# Nanobody design against a Mammaliicoccus GrpB family protein

Target, a GrpB family protein from Mammaliicoccus: MEVRLSDFDKDWRNMYLEECKIIKSILEDEVISFEHFGSTSIEGMKAKPVIDMMVIVKNIEKIDLFNDEFLSKGYDLAGEWGIKGRRLIRKGGINRTHHIHIYEQSNPER

Starting nanobody, numbered sequentially rather than by an antibody scheme: DVQLQESGGGLVQAGGSLRLSCAASGSVFDFNRMGWWRQAPGKEREFVARISKRLSTFLADSVKGRFTISIDSAENTLALQMNRLKPEDTAVYYCFAMNDNVYWGQGTQVTVSS

Predicted starting complex, target first:
């Protein structure tokens, strides 16, 4: 049990770090920082574990110029999805693996 | 004040080639990203290609394998080599450049006749 929990935590962390590299390769100098958050750090898991990650960028409206690159890497683009000044992109289709929340550094909704 | 000036557009028959150039005031290496978008009559502007400061390139699927984007350091220009042109490539082609701001050129017409 203890070994499986440790290996399970490493898998979540590695998935987060790998996604950071992909997003950085697209957005490059527009990225200020990445943050891992959400249920993957909680003892109990939801029915489908999904990595929630935050990407802080310099200018949110410039992110729309990168849409074709995100699509080419298999992301789904959800726009603001109810939070002003956010861009939500997702990976995994019906077997969702990542929710990526992109915010401008100054956005108070983050 | 950044200014971008496209050149090299024109009329060409299907299957032909054109080379577009974009001259920038100041060094092309002062931008994090440069590239090309295009707009056909009655359509929204669509992405064509970009080159990053690290010289990595990305091209839209519709032009991949036919178009090449590059920086000519000697001429201080961004270039788009367009081969095997098709009528659906007919559009106004806009140079763009990005640092803290986004800059657009005035556009150059490319017309591909069948």
């Amino acid at each position: 049990m203890e070994v499986r929990l440790s290996d399970f935590d490493k898998d979540w962390r590695n998935m987060y770090l790998e996604e950071c590299k992909i997003i950085k390769s697209i957005l490059e100098d527009e990225v200020i920082s990445f943050e891992h958050f959400g249920s993957t750090s909680i003892e109990g898991m939801k029915a489908k574990p999904v990595i929630d990650m935050m990407v802080i960028v310099k200018n949110i409206e410039k992110i729309d110029l990168f849409n074709d690159e995100f699509l080419s890497k298999g992301y789904d683009l959800a726009g603001e999805w109810g939070i002003k000044g956010r861009r939500l992109i997702r990976k995994g289709g019906i077997n969702r693996t990542h929710h990526i929340h992109i915010y401008e550094q100054s956005n108070p909704e983050r | 004040d950044v200014q971008l000036q496209e050149s090299g557009g024109g009329l060409v028959q299907a299957g032909g080639s054109l080379r577009l150039s974009c001259a920038a005031s100041g060094s092309v290496f002062d931008f994090n990203r440069m590239g090309w978008w295009r707009q056909a009559p009655g359509k929204e502007r669509e992405f064509v290609a970009r080159i990053s400061k690290r010289l990595s390139t990305f091209l839209a699927d519709s032009v991949k394998g036919r178009f090449t984007i590059s920086i000519d350091s000697a001429e201080n220009t961004l270039a788009l080599q367009m081969n095997r042109l098709k009528p659906e490539d007919t559009a106004v082609y806009y140079c763009f450049a990005m640092n803290d701001n986004v800059y657009w050129g005035q556009g150059t017409q490319v017309t591909v006749s069948s």

All structures and binding effects described here were computed, not measured.

## The helical face around target F66 and E69

On the prediction for the first design, R33N+R50S+S52L would make binding much weaker. In the starting nanobody, R33 in CDR1 and R50 in CDR2 both formed salt bridges with target E69. R33 also lay against target F66, while S52 hydrogen-bonded to target E28. The variant had no reliable docked position, plausibly because it lost both positive charges and the serine hydroxyl together.

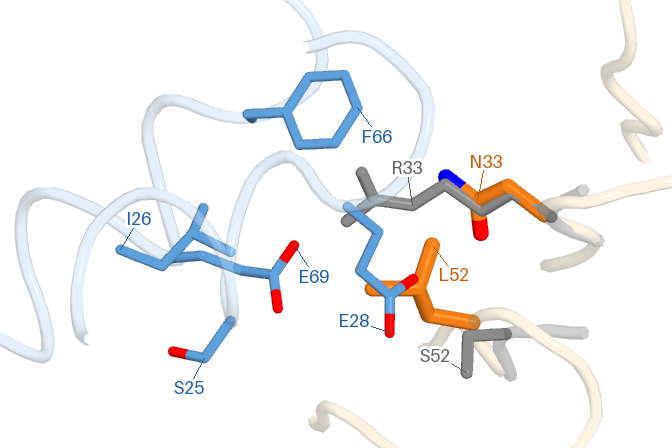
R33N and S52L laid onto the earlier pose near target E28, F66 and E69, with old side chains gray, new ones orange and target residues blue. Dashes in these pictures mark polar contacts in a single prediction; a bond that most other predictions lack is treated as absent in the text.

With R50D+M98K, the binder was predicted to grip the target less well than the start, and its placement was uncertain. Aspartate put a negative charge where R50 had paired with target E69. Lysine put a positive one where M98, in CDR3, had nestled against target K62, L65 and F66. Either could have introduced repulsion.

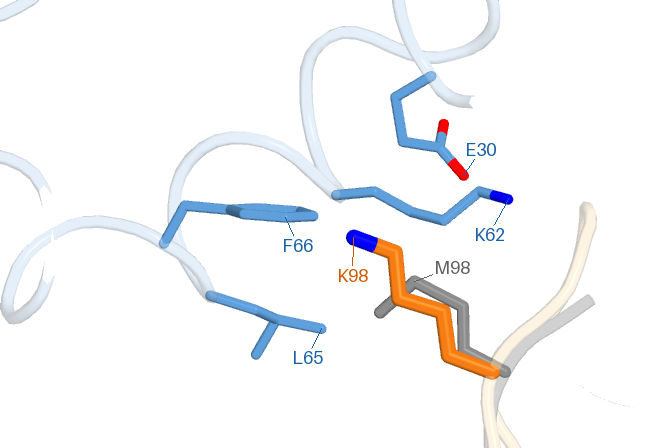
M98K laid onto the earlier pose beside target K62, L65 and F66.

Once R50S+F58G was in the sequence, predicted affinity was far lower. F58, in CDR2, had rested its ring on target D68, E69 and S72, and glycine has no side chain to cover that surface. No dependable complex emerged, perhaps because target E69 lost both a charge partner and a packing partner.

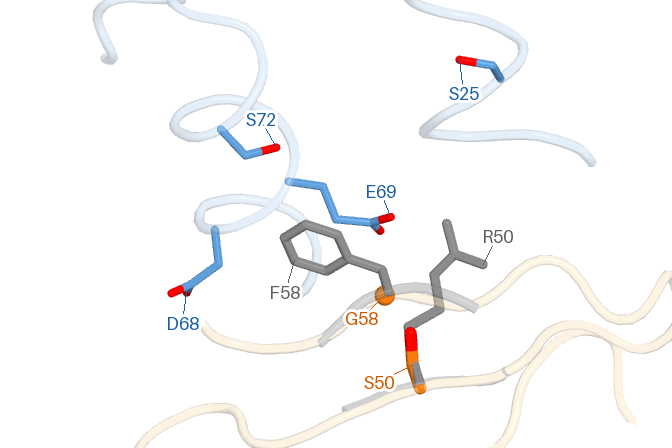
F58G and R50S laid onto the earlier pose near target D68, E69 and S72.

For M98Y+N99W, computed affinity pointed sharply down. Flexible M98 had fitted against target K62, L65 and F66, and N99 had made a backbone hydrogen bond with K62. Adjacent aromatic rings may have been too bulky here, although the model was too uncertain to show a clash. The starting sequence remained the current lead.

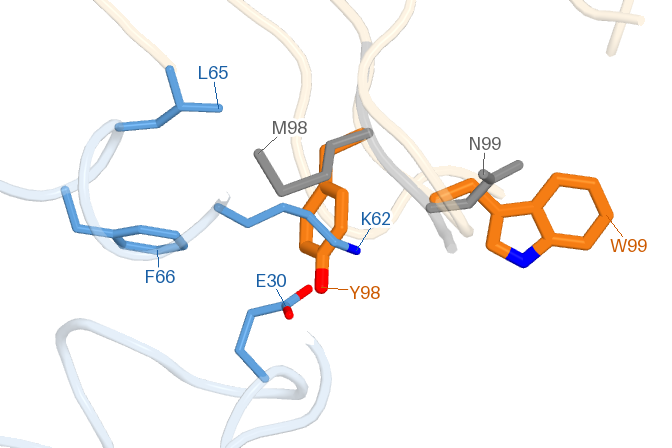
M98Y and N99W laid onto the earlier pose near target K62, L65 and F66.

## The acidic loop at target E28, D29 and E30

The prediction for N32T+R54Y was stronger binding, and this design became the current lead. In CDR1, N32 had packed against target D29, whereas T32 only grazed D29 and E30. In CDR2, position 54 traded its salt bridge with target E28 for tyrosine packing against E28 and D29, plus a hydrogen bond to D29.

Nearby, binder K53 gained a salt bridge with target D29, and S56 a hydrogen bond to E28. The benefit may have come from this broader network, though neither change was tested alone.

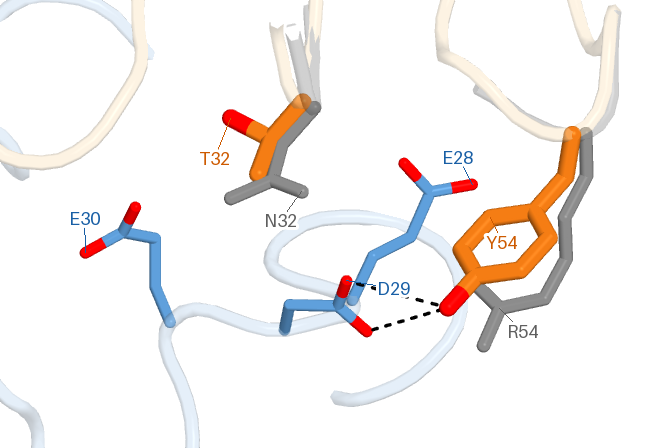
R54Y and N32T beside target E28, D29 and E30.

Carrying T32D+S52N+Y54L, the binder had a weaker predicted hold than the current lead. N52 kept the hydrogen bond to target E28 and added packing there. However, D32 brought a negative charge close to target D29 and E30, L54 made no lasting contact, and binder S56 lost its bond to E28. Repulsion and the missing tyrosine contacts probably outweighed what asparagine offered.

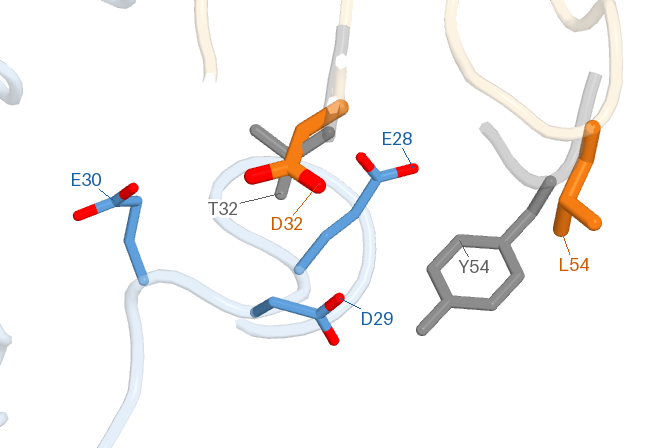
T32D and Y54L beside target E28, D29 and E30.

After S52V+K53R was introduced, expected affinity fell steeply, and the binder could not be placed with confidence. Valine lacks the hydroxyl through which S52 bonded to target E28. Arginine kept the charge that K53 used to pair with target D29, but in a larger, flatter group. Preserving that charge was not enough in this combination.

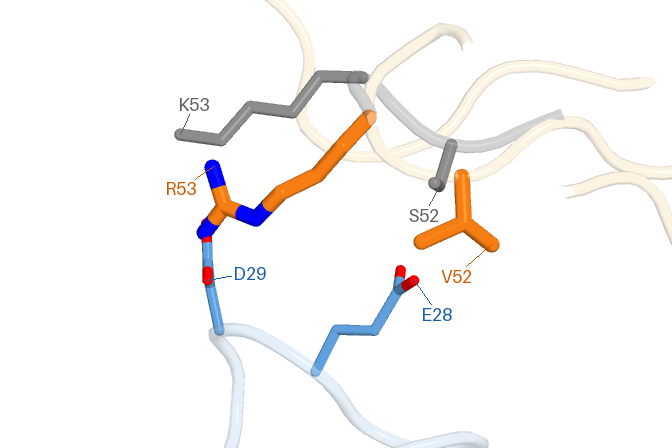
K53R and S52V laid onto the earlier pose beside target E28 and D29.

S52N+K53G also registered a large drop in computed affinity, with no trustworthy pose. Asparagine at 52 had reached target E28 in an earlier design, so suspicion fell more on glycine, which removed the salt bridge to target D29 and could loosen CDR2. The pair of changes left that inference unproven.

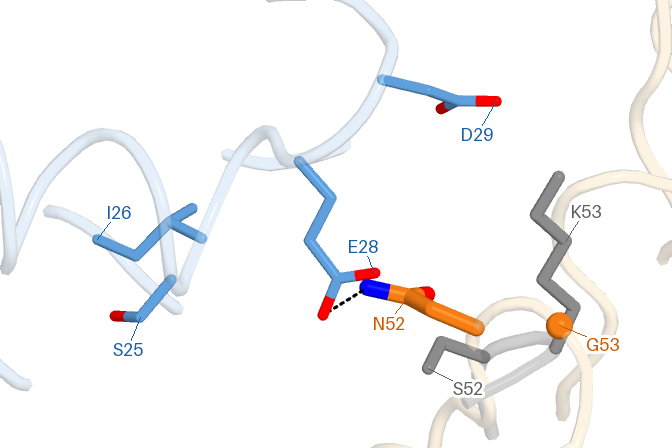
S52N and K53G near target I26, E28 and D29.

## Where the loop meets the helices

According to the model, T32S+R33K+D100S would weaken binding greatly. In the current lead, R33 hydrogen-bonded to the backbone of target I26, formed salt bridges with E28 and E69, and packed against F66. K33 kept all of this except the bridge to E69, while S32 merely brushed target E30.

In CDR3, S100 made a backbone hydrogen bond with target K62, which D100 had only skimmed along with N59. Binder R50 also gained a hydrogen bond to the backbone of target L65 and packing against F66. These mixed shifts did not explain so large a decline.

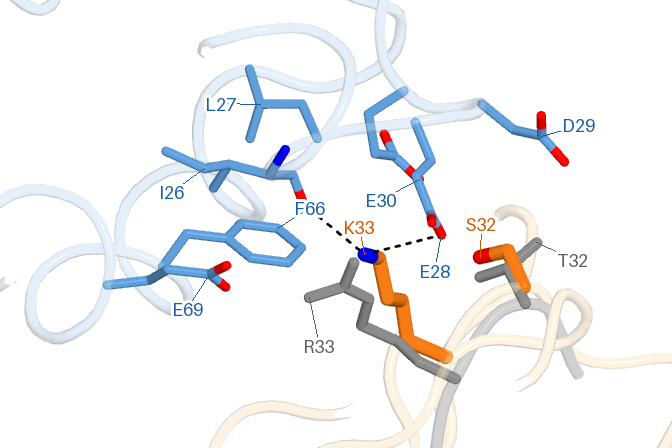
R33K and T32S near target I26, E28, E30, F66 and E69.

With Y54R+F58T, the modelled grip was much poorer and the pose unresolved. Restoring arginine removed the tyrosine that lay against target E28 and D29, while threonine offered far less surface than F58 to target D68, E69 and S72. Losing rings on both the loop and the helix may have left too little packing.

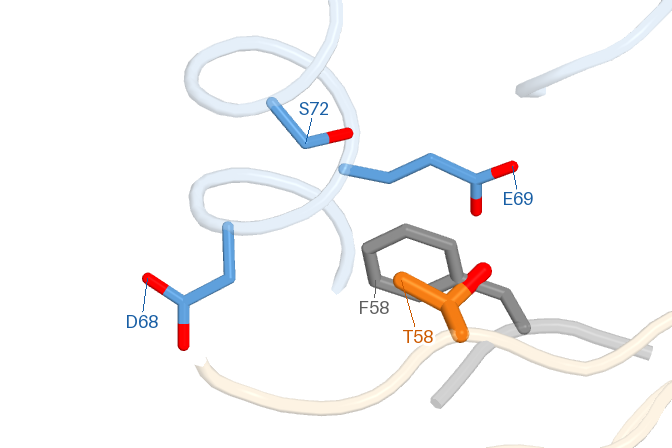
F58T beside target D68, E69 and S72.

When R33K+S52H+N99D entered the sequence, predicted affinity was much lower. Lysine has fewer hydrogen-bond donors than R33 had for target I26, E28 and E69. Histidine put a ring where little S52 met target E28, and aspartate added charge at the backbone contact with target K62. Without a credible docked structure, the cause stayed open.

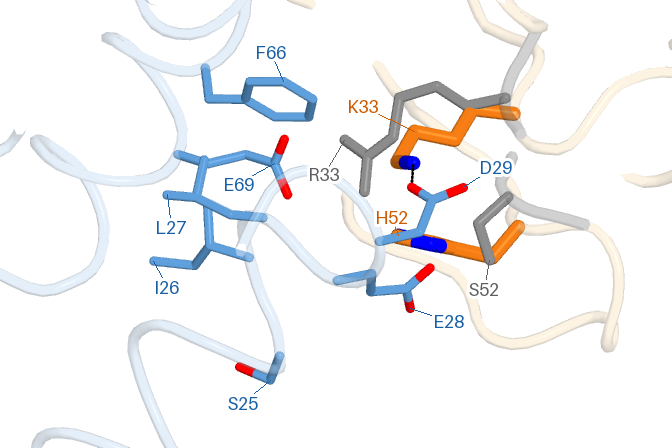
R33K and S52H near target I26, E28, F66 and E69.

For R33H+Y54R, computed affinity moved down. H33 retained only the packing against target F66, while R54 replaced tyrosine's packing and hydrogen bond with salt bridges to target E28 and D29. Binder R50 again gained contacts with target L65 and F66, but S56 lost its bond to target E28 and M98 slipped off target K62. The new salt bridges apparently could not make up for these losses.

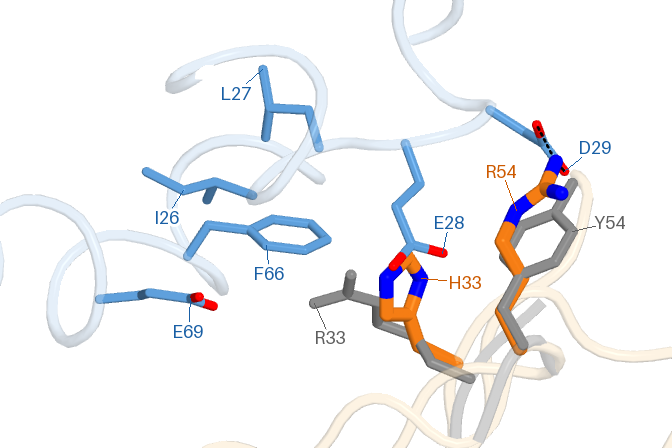
R33H and Y54R near target E28, D29, F66 and E69.

On the next prediction, Y54K+N99T would leave binding far weaker, with no settled pose. Lysine offered charge to target E28 and D29 but no flat ring to lie against them. Threonine's branched side chain might also have disturbed the backbone bond from position 99 to target K62. The current lead was still N32T+R54Y.

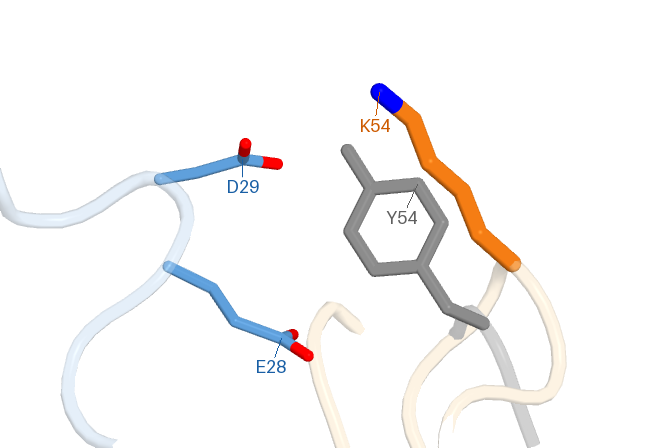
Y54K beside target E28 and D29.

With F31L+R33F, the binder was expected to hold the target more tightly, and this design became the current lead. CDR1 position 31 made no persistent contact before or after. F33 gave up arginine's salt bridges and its bond to the target I26 backbone, and packed against target E28 and F66. Binder R50 gained contacts with target L65 and F66 while bridging to E69, and S56 lost its bond to target E28.

The R50 contacts had also appeared in designs predicted to be weaker, so they could not alone explain the gain. Phenylalanine may have filled the space between loop and helix better than histidine had, though an indirect effect of L31 remained possible.

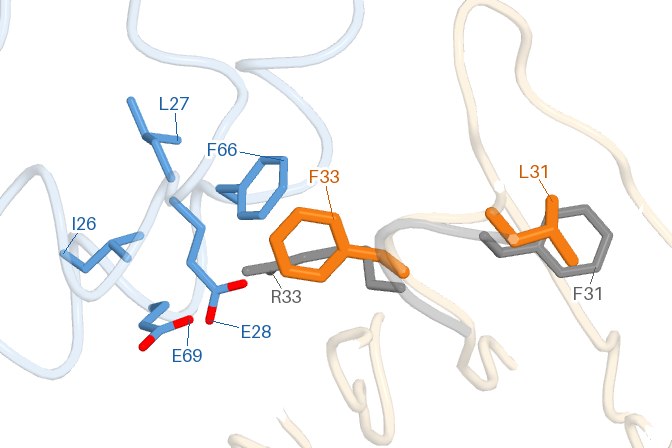
R33F and F31L near target I26, E28, F66 and E69.

## CDR2 and CDR3 around the target helices

Once S52Y+F58Y was in place, modelled affinity was lower. Y52 exchanged serine's bond to target E28 for packing against E28 and D29 and a hydrogen bond to D29. Binder Y54 lost its own contacts with D29, suggesting that the tyrosines competed. Y58 hydrogen-bonded to target S72 but packed only against E69, no longer covering D68. New packing between binder F33 and target L27 did not rescue the design.

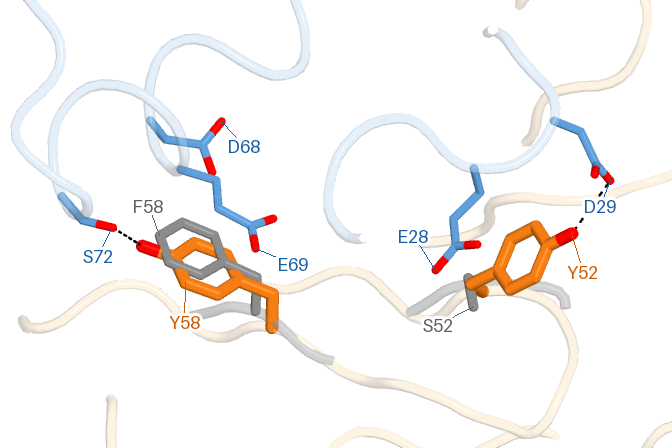
F58Y and S52Y near target E28, D29, D68, E69 and S72.

F33L+R50W showed a steep fall in computed affinity and gave no convincing complex. Leucine lacked the flat face that F33 presented to target E28 and F66. Tryptophan could not reproduce the R50 salt bridge with target E69, and its rigid bulk may have fitted poorly where arginine reached the target L65 backbone and F66.

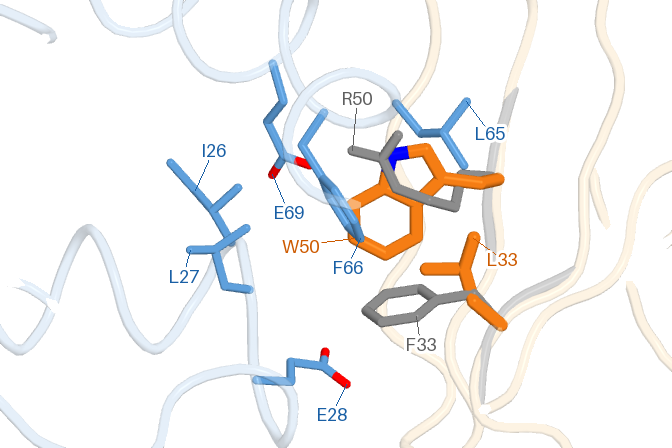
R50W and F33L laid onto the earlier pose near target E28, L65, F66 and E69.

By the same kind of prediction, R50W+F58E would make binding much weaker, again with an uncertain pose. Besides losing the R50 salt bridge, this design replaced the F58 ring with a carboxylate beside target D68 and E69. Repulsion from that acidic surface was a likely contributor.

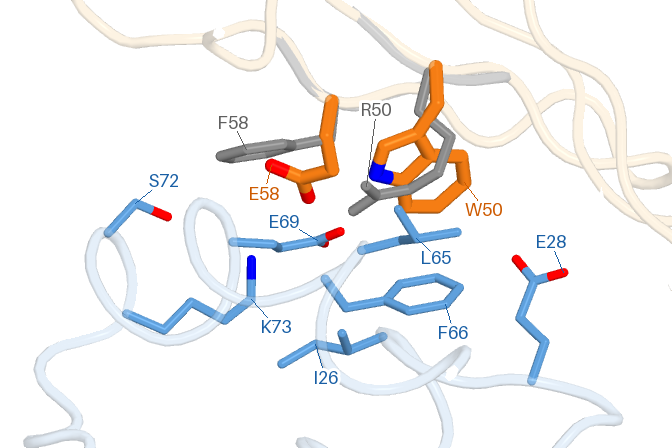
R50W and F58E laid onto the earlier pose near target L65, F66, E69 and S72.

With S56N+F96Y+N99L, the predicted grip improved, and the changes were kept. In CDR2, N56 hydrogen-bonded to target E28, which the shorter serine had been only grazing. In CDR3, Y96 packed against target L65, where F96 had made no stable contact. L99 preserved the backbone bond with target K62, an interaction that needs no particular side-chain group. Binder T32 also gained packing and a hydrogen bond with target E30, and F33 reached target L27. The gain belonged to the changes as a set.

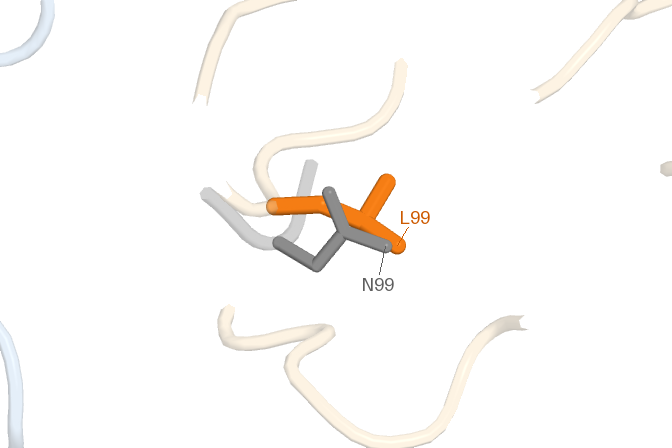
N99L, with no target residue close enough to be drawn.

## What the target asks of a binder

The best design overall carried F31L+N32T+R33F+R54Y+S56N+F96Y+N99L. Its interface was modelled with confidence, and its predicted binding was far better than that of the start.

Final nanobody: DVQLQESGGGLVQAGGSLRLSCAASGSVFDLTFMGWWRQAPGKEREFVARISKYLNTFLADSVKGRFTISIDSAENTLALQMNRLKPEDTAVYYCYAMLDNVYWGQGTQVTVSS

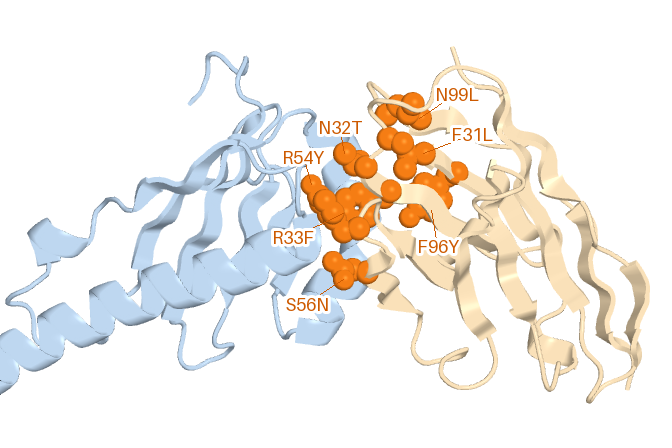
The final complex, with the target pale blue, the binder pale orange and side chains that differ from the start as orange spheres.

Along the target's acidic loop, the predictions favored a mix of hydrogen bonds, packing and well-placed charge. Small polar S52 and N56 bonded to target E28, K53 and aromatic Y54 engaged target D29, and T32 met target E30. Between loop and helix, they favored phenylalanine at 33, against target L27, E28 and F66.

On the helices, they favored arginine at 50 for target E69 and phenylalanine at 58 across target D68, E69 and S72. Flexible M98 and V102 covered the patch around target K62 and L65. Binder Y96 and framework W37 and W104 added packing on L65, while framework F47 met target D68. Backbone bonds tied binder positions 99 and 100 to target K62 and N59.

Since changes always came in groups, the cautions are inferences. The predictions argued against acidic residues at 32, 50 or 58, against replacing R50, S52, K53 or F58, and against charge or added bulk at 98. They also discouraged trading Y54 for a positive residue simply because the target loop was acidic.